A histidine stands in a loop on the face of this target, with a threonine, a lysine and several isoleucines sharing the site. The protein is a pentapeptide repeat-containing protein from Paenibacillaceae, possibly just one domain of it, and our binder is a nanobody. We have no binding measurements: every structure and outcome here comes from a predictive model.

Here is the target: MRIHTELTLAEFKELLRSGENHFSNIEVIESGELHDYNLDEVVFEECILTLDFSSSTFRKAKVIDSNIKTCIFANANLSNAEFINNSIEHCIFSHADITGITFVQNSRYSSECTLQDLMELVKE

And here is the starting nanobody: QVQLQESGGGLVQAGGSLRLSCAASGSISRFAILGWYRQAPGKQRELLASILQDGRTDYADSVKDRFTISRDNAKNTVYLQINSLKPEDTAVYYCNSEKLGRRDNSIQYWGQGTQVTVSS

Residues are numbered sequentially along each chain, not by an antibody scheme. That histidine is H90. Each step mutates the binder's best design so far, which we call the incumbent.

We begin with R56M and R102L. In CDR2, R56 hydrogen-bonds to the backbone of the target's T70 and H90 and lies against I72 and I92, while R102 in CDR3 only grazes N25, I48 and N67. The binder bearing both is predicted to underperform the incumbent badly. No reliable pose emerges, perhaps because methionine cannot replace arginine's hydrogen bonds.

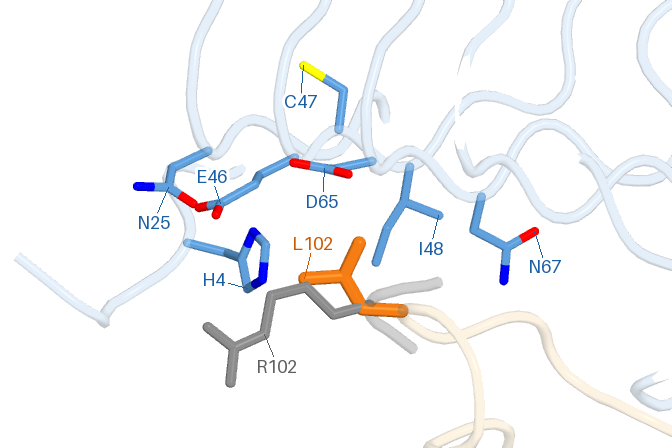
R102L near the target's N25, I48 and N67, with the old side chain gray, the new one orange and target residues blue. Each close-up shows one of several predicted models, with close polar atoms joined by dashes; the discussion ignores those that don't recur across predictions.

Next come L52W and Q53T, both in CDR2. L52 rests on the target's T70 and H90; Q53 touches S31 and hydrogen-bonds to T50. Our model suggests that the pair severely hinders recognition. It cannot place the binder with confidence. Tryptophan may be too bulky here, though either mutation could be responsible.

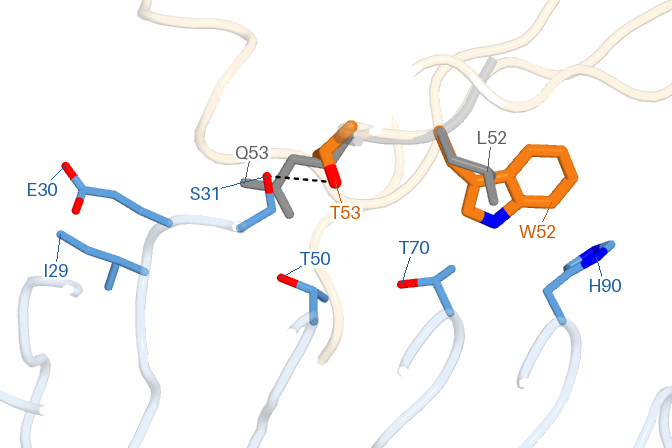
L52W and Q53T with the target's S31, T50, T70 and H90.

Now take A32M, at a CDR1 alanine that brushes the target's T50 and T70, with R56F, at the arginine that bonds to the target's backbone. The predicted outcome is a large loss of binding. Again there is no trustworthy pose. A phenyl ring could cover the isoleucines but donates no hydrogen bonds, and the methionine might add crowding.

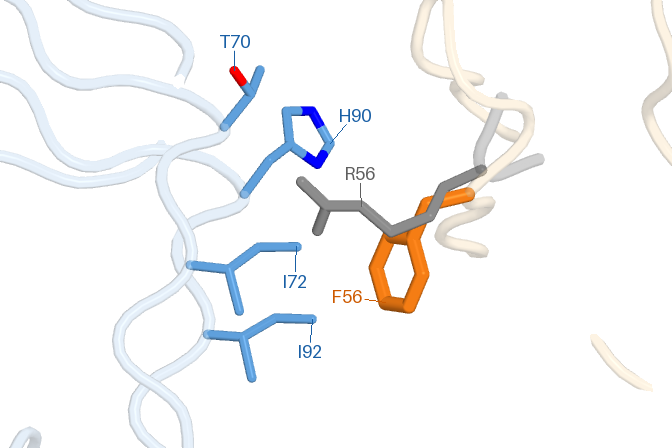
R56F with the target's T70, I72, H90 and I92.

The next step combines D54Y, G101E and R103L. D54 skims the target's S31, T70 and I72. The backbones of G101 and R103 bond to N67, and R103 also engages N85 and S87. With these mutations, the complex is expected to form less readily. Y54 gains broad contact, including backbone hydrogen bonds at the target's T50, L51 and D52, and E101 keeps its bond. But L103 hardly reaches the target, and R56 loses its bond to T70. Those losses may outweigh what tyrosine adds.

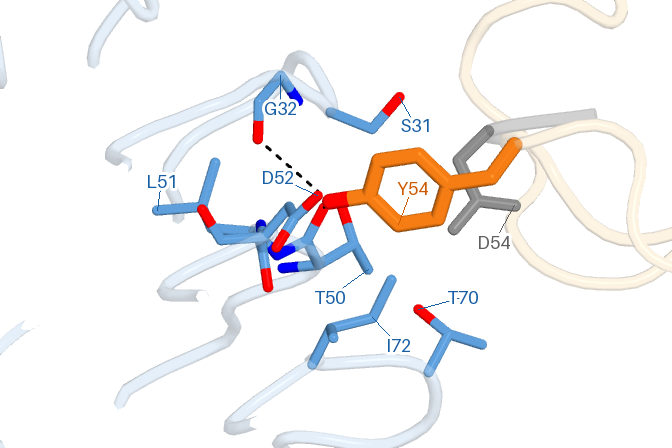
D54Y among the target's S31, G32, T50, L51, D52 and I72.

Q53T returns, this time with D104L. The old residues hydrogen-bond to the target's T50 and S87, respectively. This binder is predicted to perform much like the incumbent, which stays. Both bonds vanish, leaving only glancing contacts, so neither seems essential. That points to tryptophan as the likelier trouble in the earlier pair.

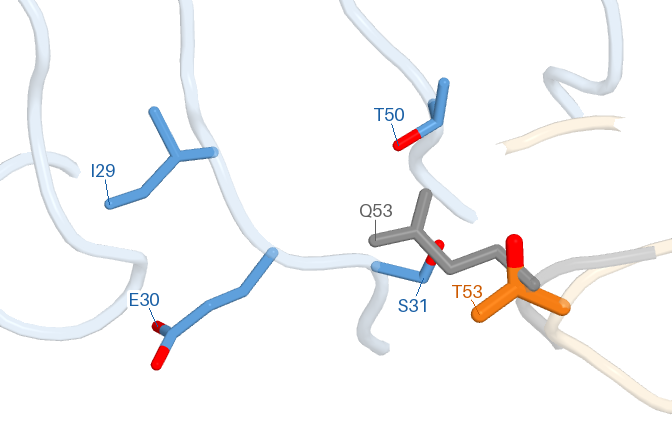
Q53T beside the target's S31 and T50.

Consider R56W, R102S and D104Y. These replace the arginine spanning the target's T70, I72, H90 and I92, the arginine grazing I48, and the aspartate bonded to S87. The model suggests that recognition is strongly impaired, and it finds no dependable pose. Three different replacements of R56 have now accompanied this result. None was tested alone, but the arginine looks important.

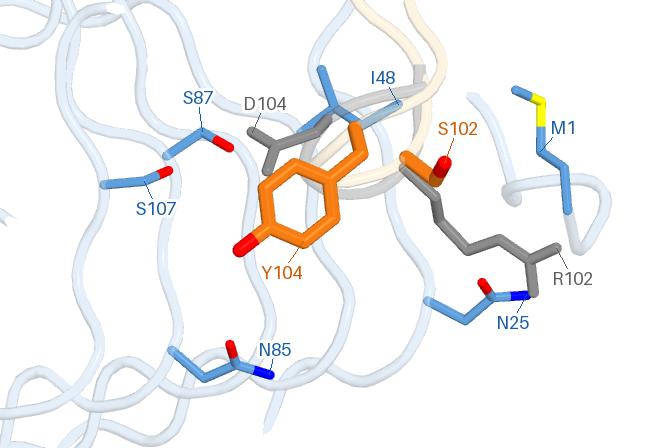
R102S and D104Y near the target's N25, I48, N85 and S87.

We turn to R30K, L52F and S106A. R30 in CDR1 forms salt bridges with the target's E6 and E27 and touches I29. L52 sits on T70 and H90, and S106 in CDR3 lightly meets N67 and K69. The computed outcome is a steep loss of binding. F52 keeps the leucine's partners and Q53 gains a bond to the target's S31 backbone, but K30 and A106 make no lasting contact, and the binder's I33 leaves H90. The lost salt bridges are a plausible cause.

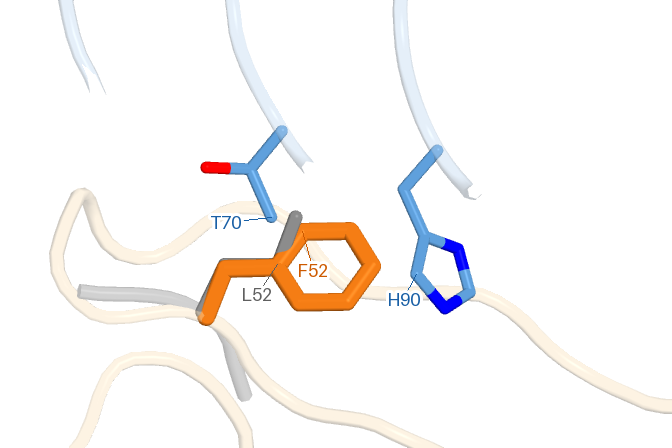
L52F against the target's T70 and H90.

Then we have D58E and D104N. D58 in CDR2 has no stable contact, while D104 bonds to the target's S87. If the binder takes both, the complex is predicted to form more readily, and this becomes the incumbent. E58 touches H90 and hydrogen-bonds to it, N104 keeps the S87 bond, and the binder's I33 gains contact with T70. Glutamate's extra methylene probably supplies the reach that aspartate lacked.

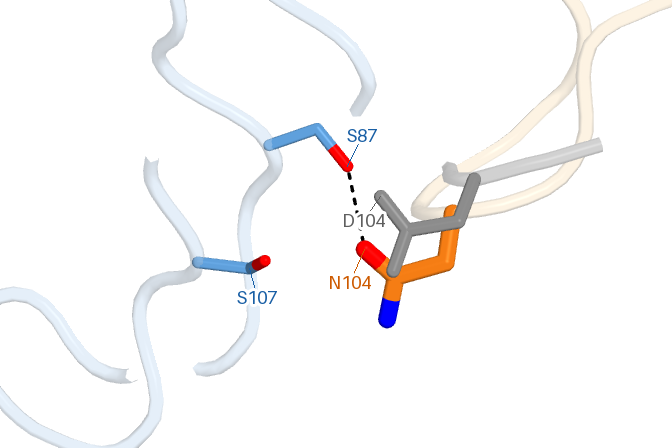
D104N with the target's S87 and S107.

On that background come E58Y and R102T. E58 holds the target's H90, and R102 now hydrogen-bonds to H4 and N25 and leans on I48. The resulting binder is predicted to fall far short of the incumbent. Y58 still touches H90, but without the hydrogen bond. T102 lies against E46 and I48, and the binder's Q53 lets go of T50. The combined loss of polar contacts may explain the drop.

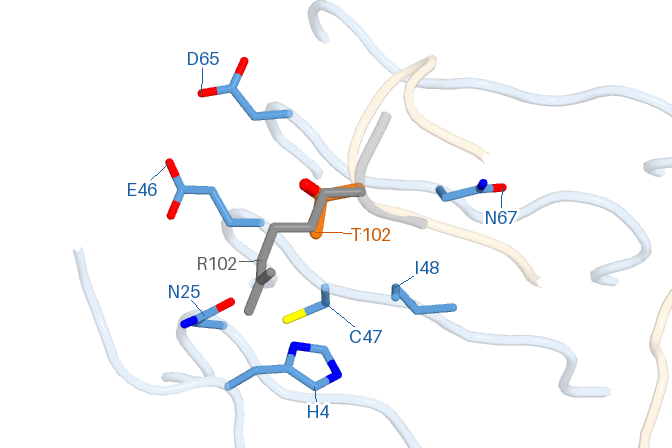
R102T near the target's H4, N25, E46 and I48.

Next, L52F is paired with Q53R, where leucine covers the target's T70 and H90 and glutamine meets S31 and T50. Our model suggests that this enhances recognition, so both are carried forward. F52 keeps the same partners, while R53 retains the old contacts and extends to E30. The binder's R102 gains a salt bridge with E46, although R30 gives up E27 and I29, and I33 slips off H90. Arginine plausibly suits the acidic neighborhood, but we cannot divide the credit.

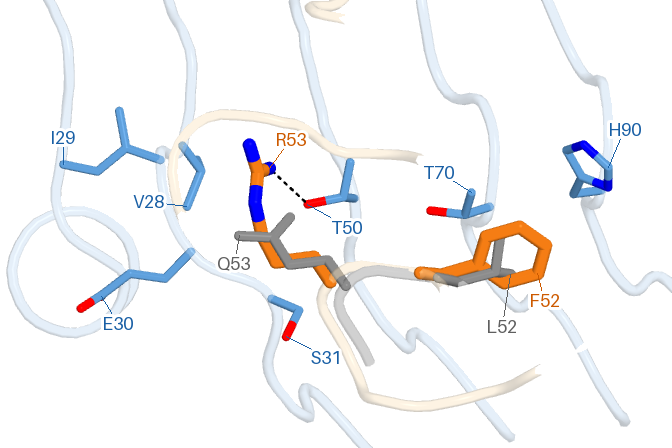
L52F and Q53R with the target's E30, S31, T50, T70 and H90.

Now for I33A and S106F. In CDR1, I33 rests on the target's T70; S106 just reaches N67 and K69. The expected outcome is a major loss of binding. Neither new residue keeps a contact, and R102 loses its salt bridge to the target's E46. Alanine is probably too short to cover T70, and phenylalanine offers no apparent compensation.

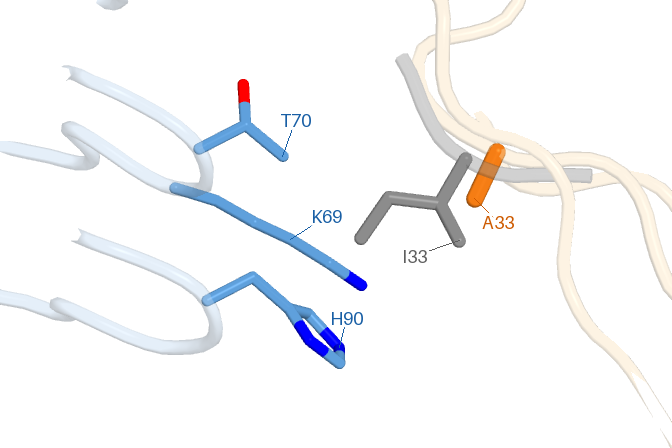
I33A near the target's K69, T70 and H90.

G101R and R102L follow. G101 bonds through its backbone to the target's N67, while R102 bonds to N25 and pairs with E46. With these, the complex is predicted to form about as readily, and the incumbent stays. R101 preserves the backbone bond, which needs no particular side chain. L102 settles against E46, C47 and I48, apparently trading polar contacts for nonpolar ones at little cost.

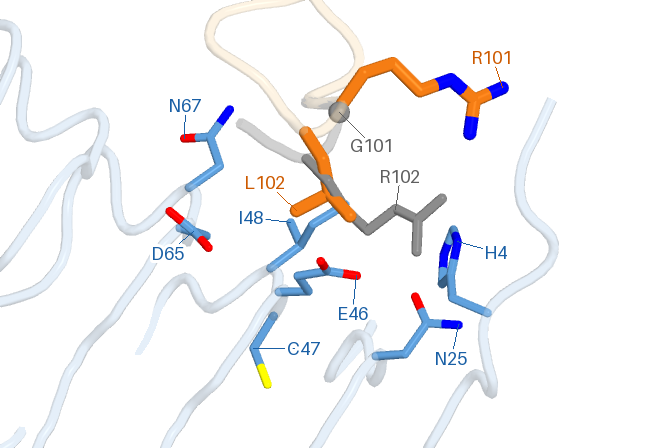
G101R and R102L with the target's N25, E46, C47, I48 and N67.

Staying in CDR3, we try L100I and N105V. L100 nestles against the target's I48, N67 and K69, and N105 skims N67. This binder is computed to do much worse than the incumbent. Both new residues keep the same partners, so the contacts do not explain it. Both branch close to the backbone, which might strain the loop.

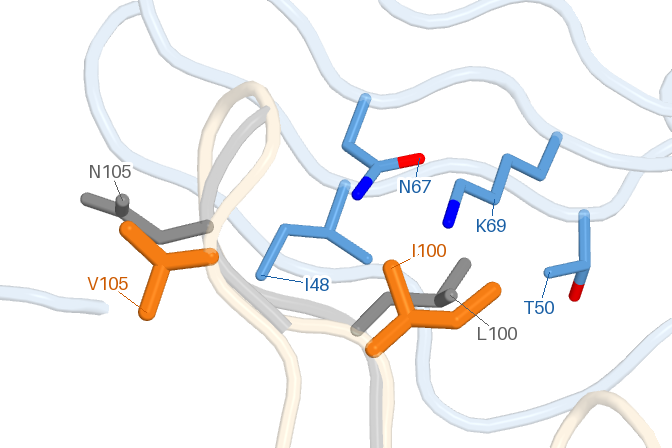
L100I and N105V with the target's I48, T50, N67 and K69.

Back in CDR2 are R53P and E58Y. R53 contacts the target's E30, S31 and T50, and E58 bonds to H90. The model suggests that recognition suffers greatly, and no convincing pose remains. Proline may distort the loop, and tyrosine at position 58 has already been seen without the histidine bond.

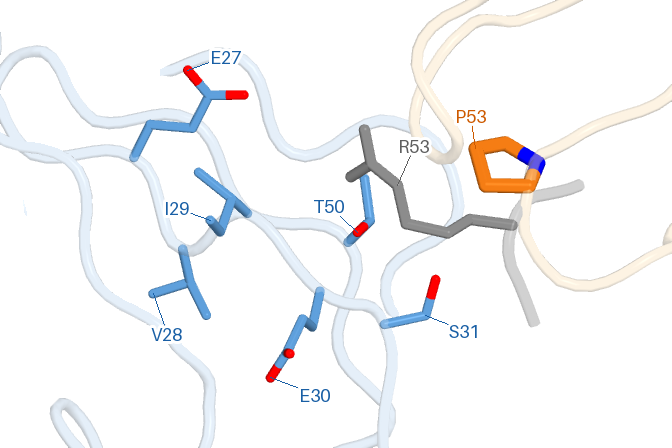
R53P near the target's E30, S31 and T50.

Then come L34Q, R102L and S106D. L34 in CDR1 makes no persistent contact, R102 engages the target's N25 and E46, and S106 grazes N67 and K69. The predicted outcome is a gain in binding, and all three are kept. Q34 stays off the target, and L102 lies on E46, C47 and I48. D106 hydrogen-bonds to N67 and forms a salt bridge with K69, which the binder's I33 now also touches. That charge pair is the likeliest reason, though it was never tested alone.

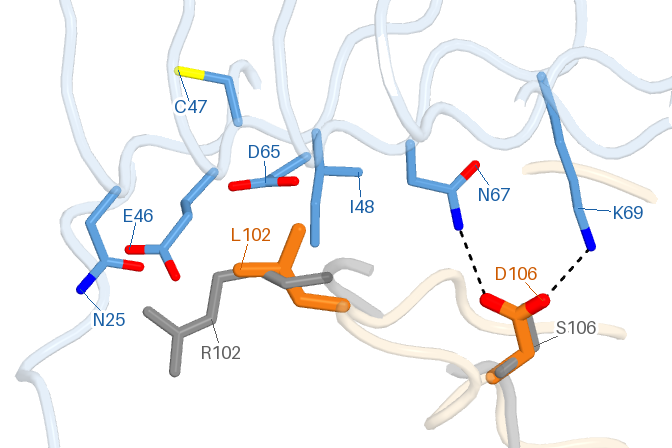
R102L and S106D with the target's E46, C47, I48, N67 and K69.

This design is the best overall, predicted to bind far better than the start and with a confidently modelled interface. It carries L34Q, L52F, Q53R, D58E, R102L, D104N and S106D.

Its sequence is: QVQLQESGGGLVQAGGSLRLSCAASGSISRFAIQGWYRQAPGKQRELLASIFRDGRTEYADSVKDRFTISRDNAKNTVYLQINSLKPEDTAVYYCNSEKLGLRNNDIQYWGQGTQVTVSS

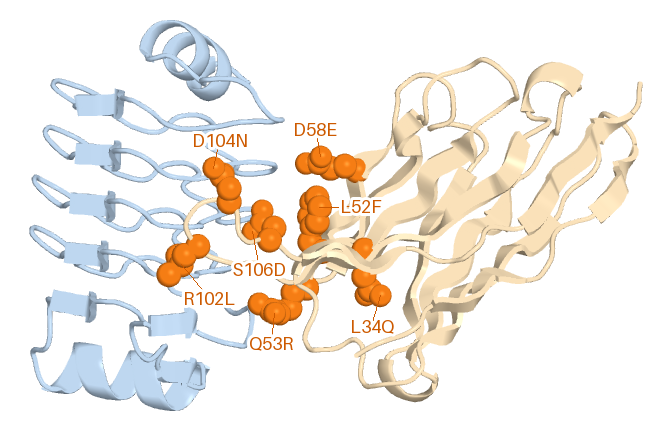
The final complex, with the target pale blue, the binder pale orange and side chains that differ from the start as orange spheres.

So what does this target want? Around its T70 and H90, the predictions favor nonpolar cover from the binder's I33 and F52, and a glutamate at 58 long enough to bond to the histidine. They favor arginine at 56, bonding to the target's backbone while lying across I72 and I92, and arginine at 53, reaching E30 and T50. The target's K69 suits acidic partners, the binder's E98 and D106. Leucines at 100 and 102 cover the target's I48, the backbone at 101 holds N67, and R103 pairs with E46.

The predictions disfavor designs with a hydrophobic replacement for R56, tryptophan at 52, proline at 53, tyrosine at 58, alanine at 33, or β-branched residues at 100 and 105 together. Each of those warnings comes from mutations made in combination, so none establishes the effect of a single residue.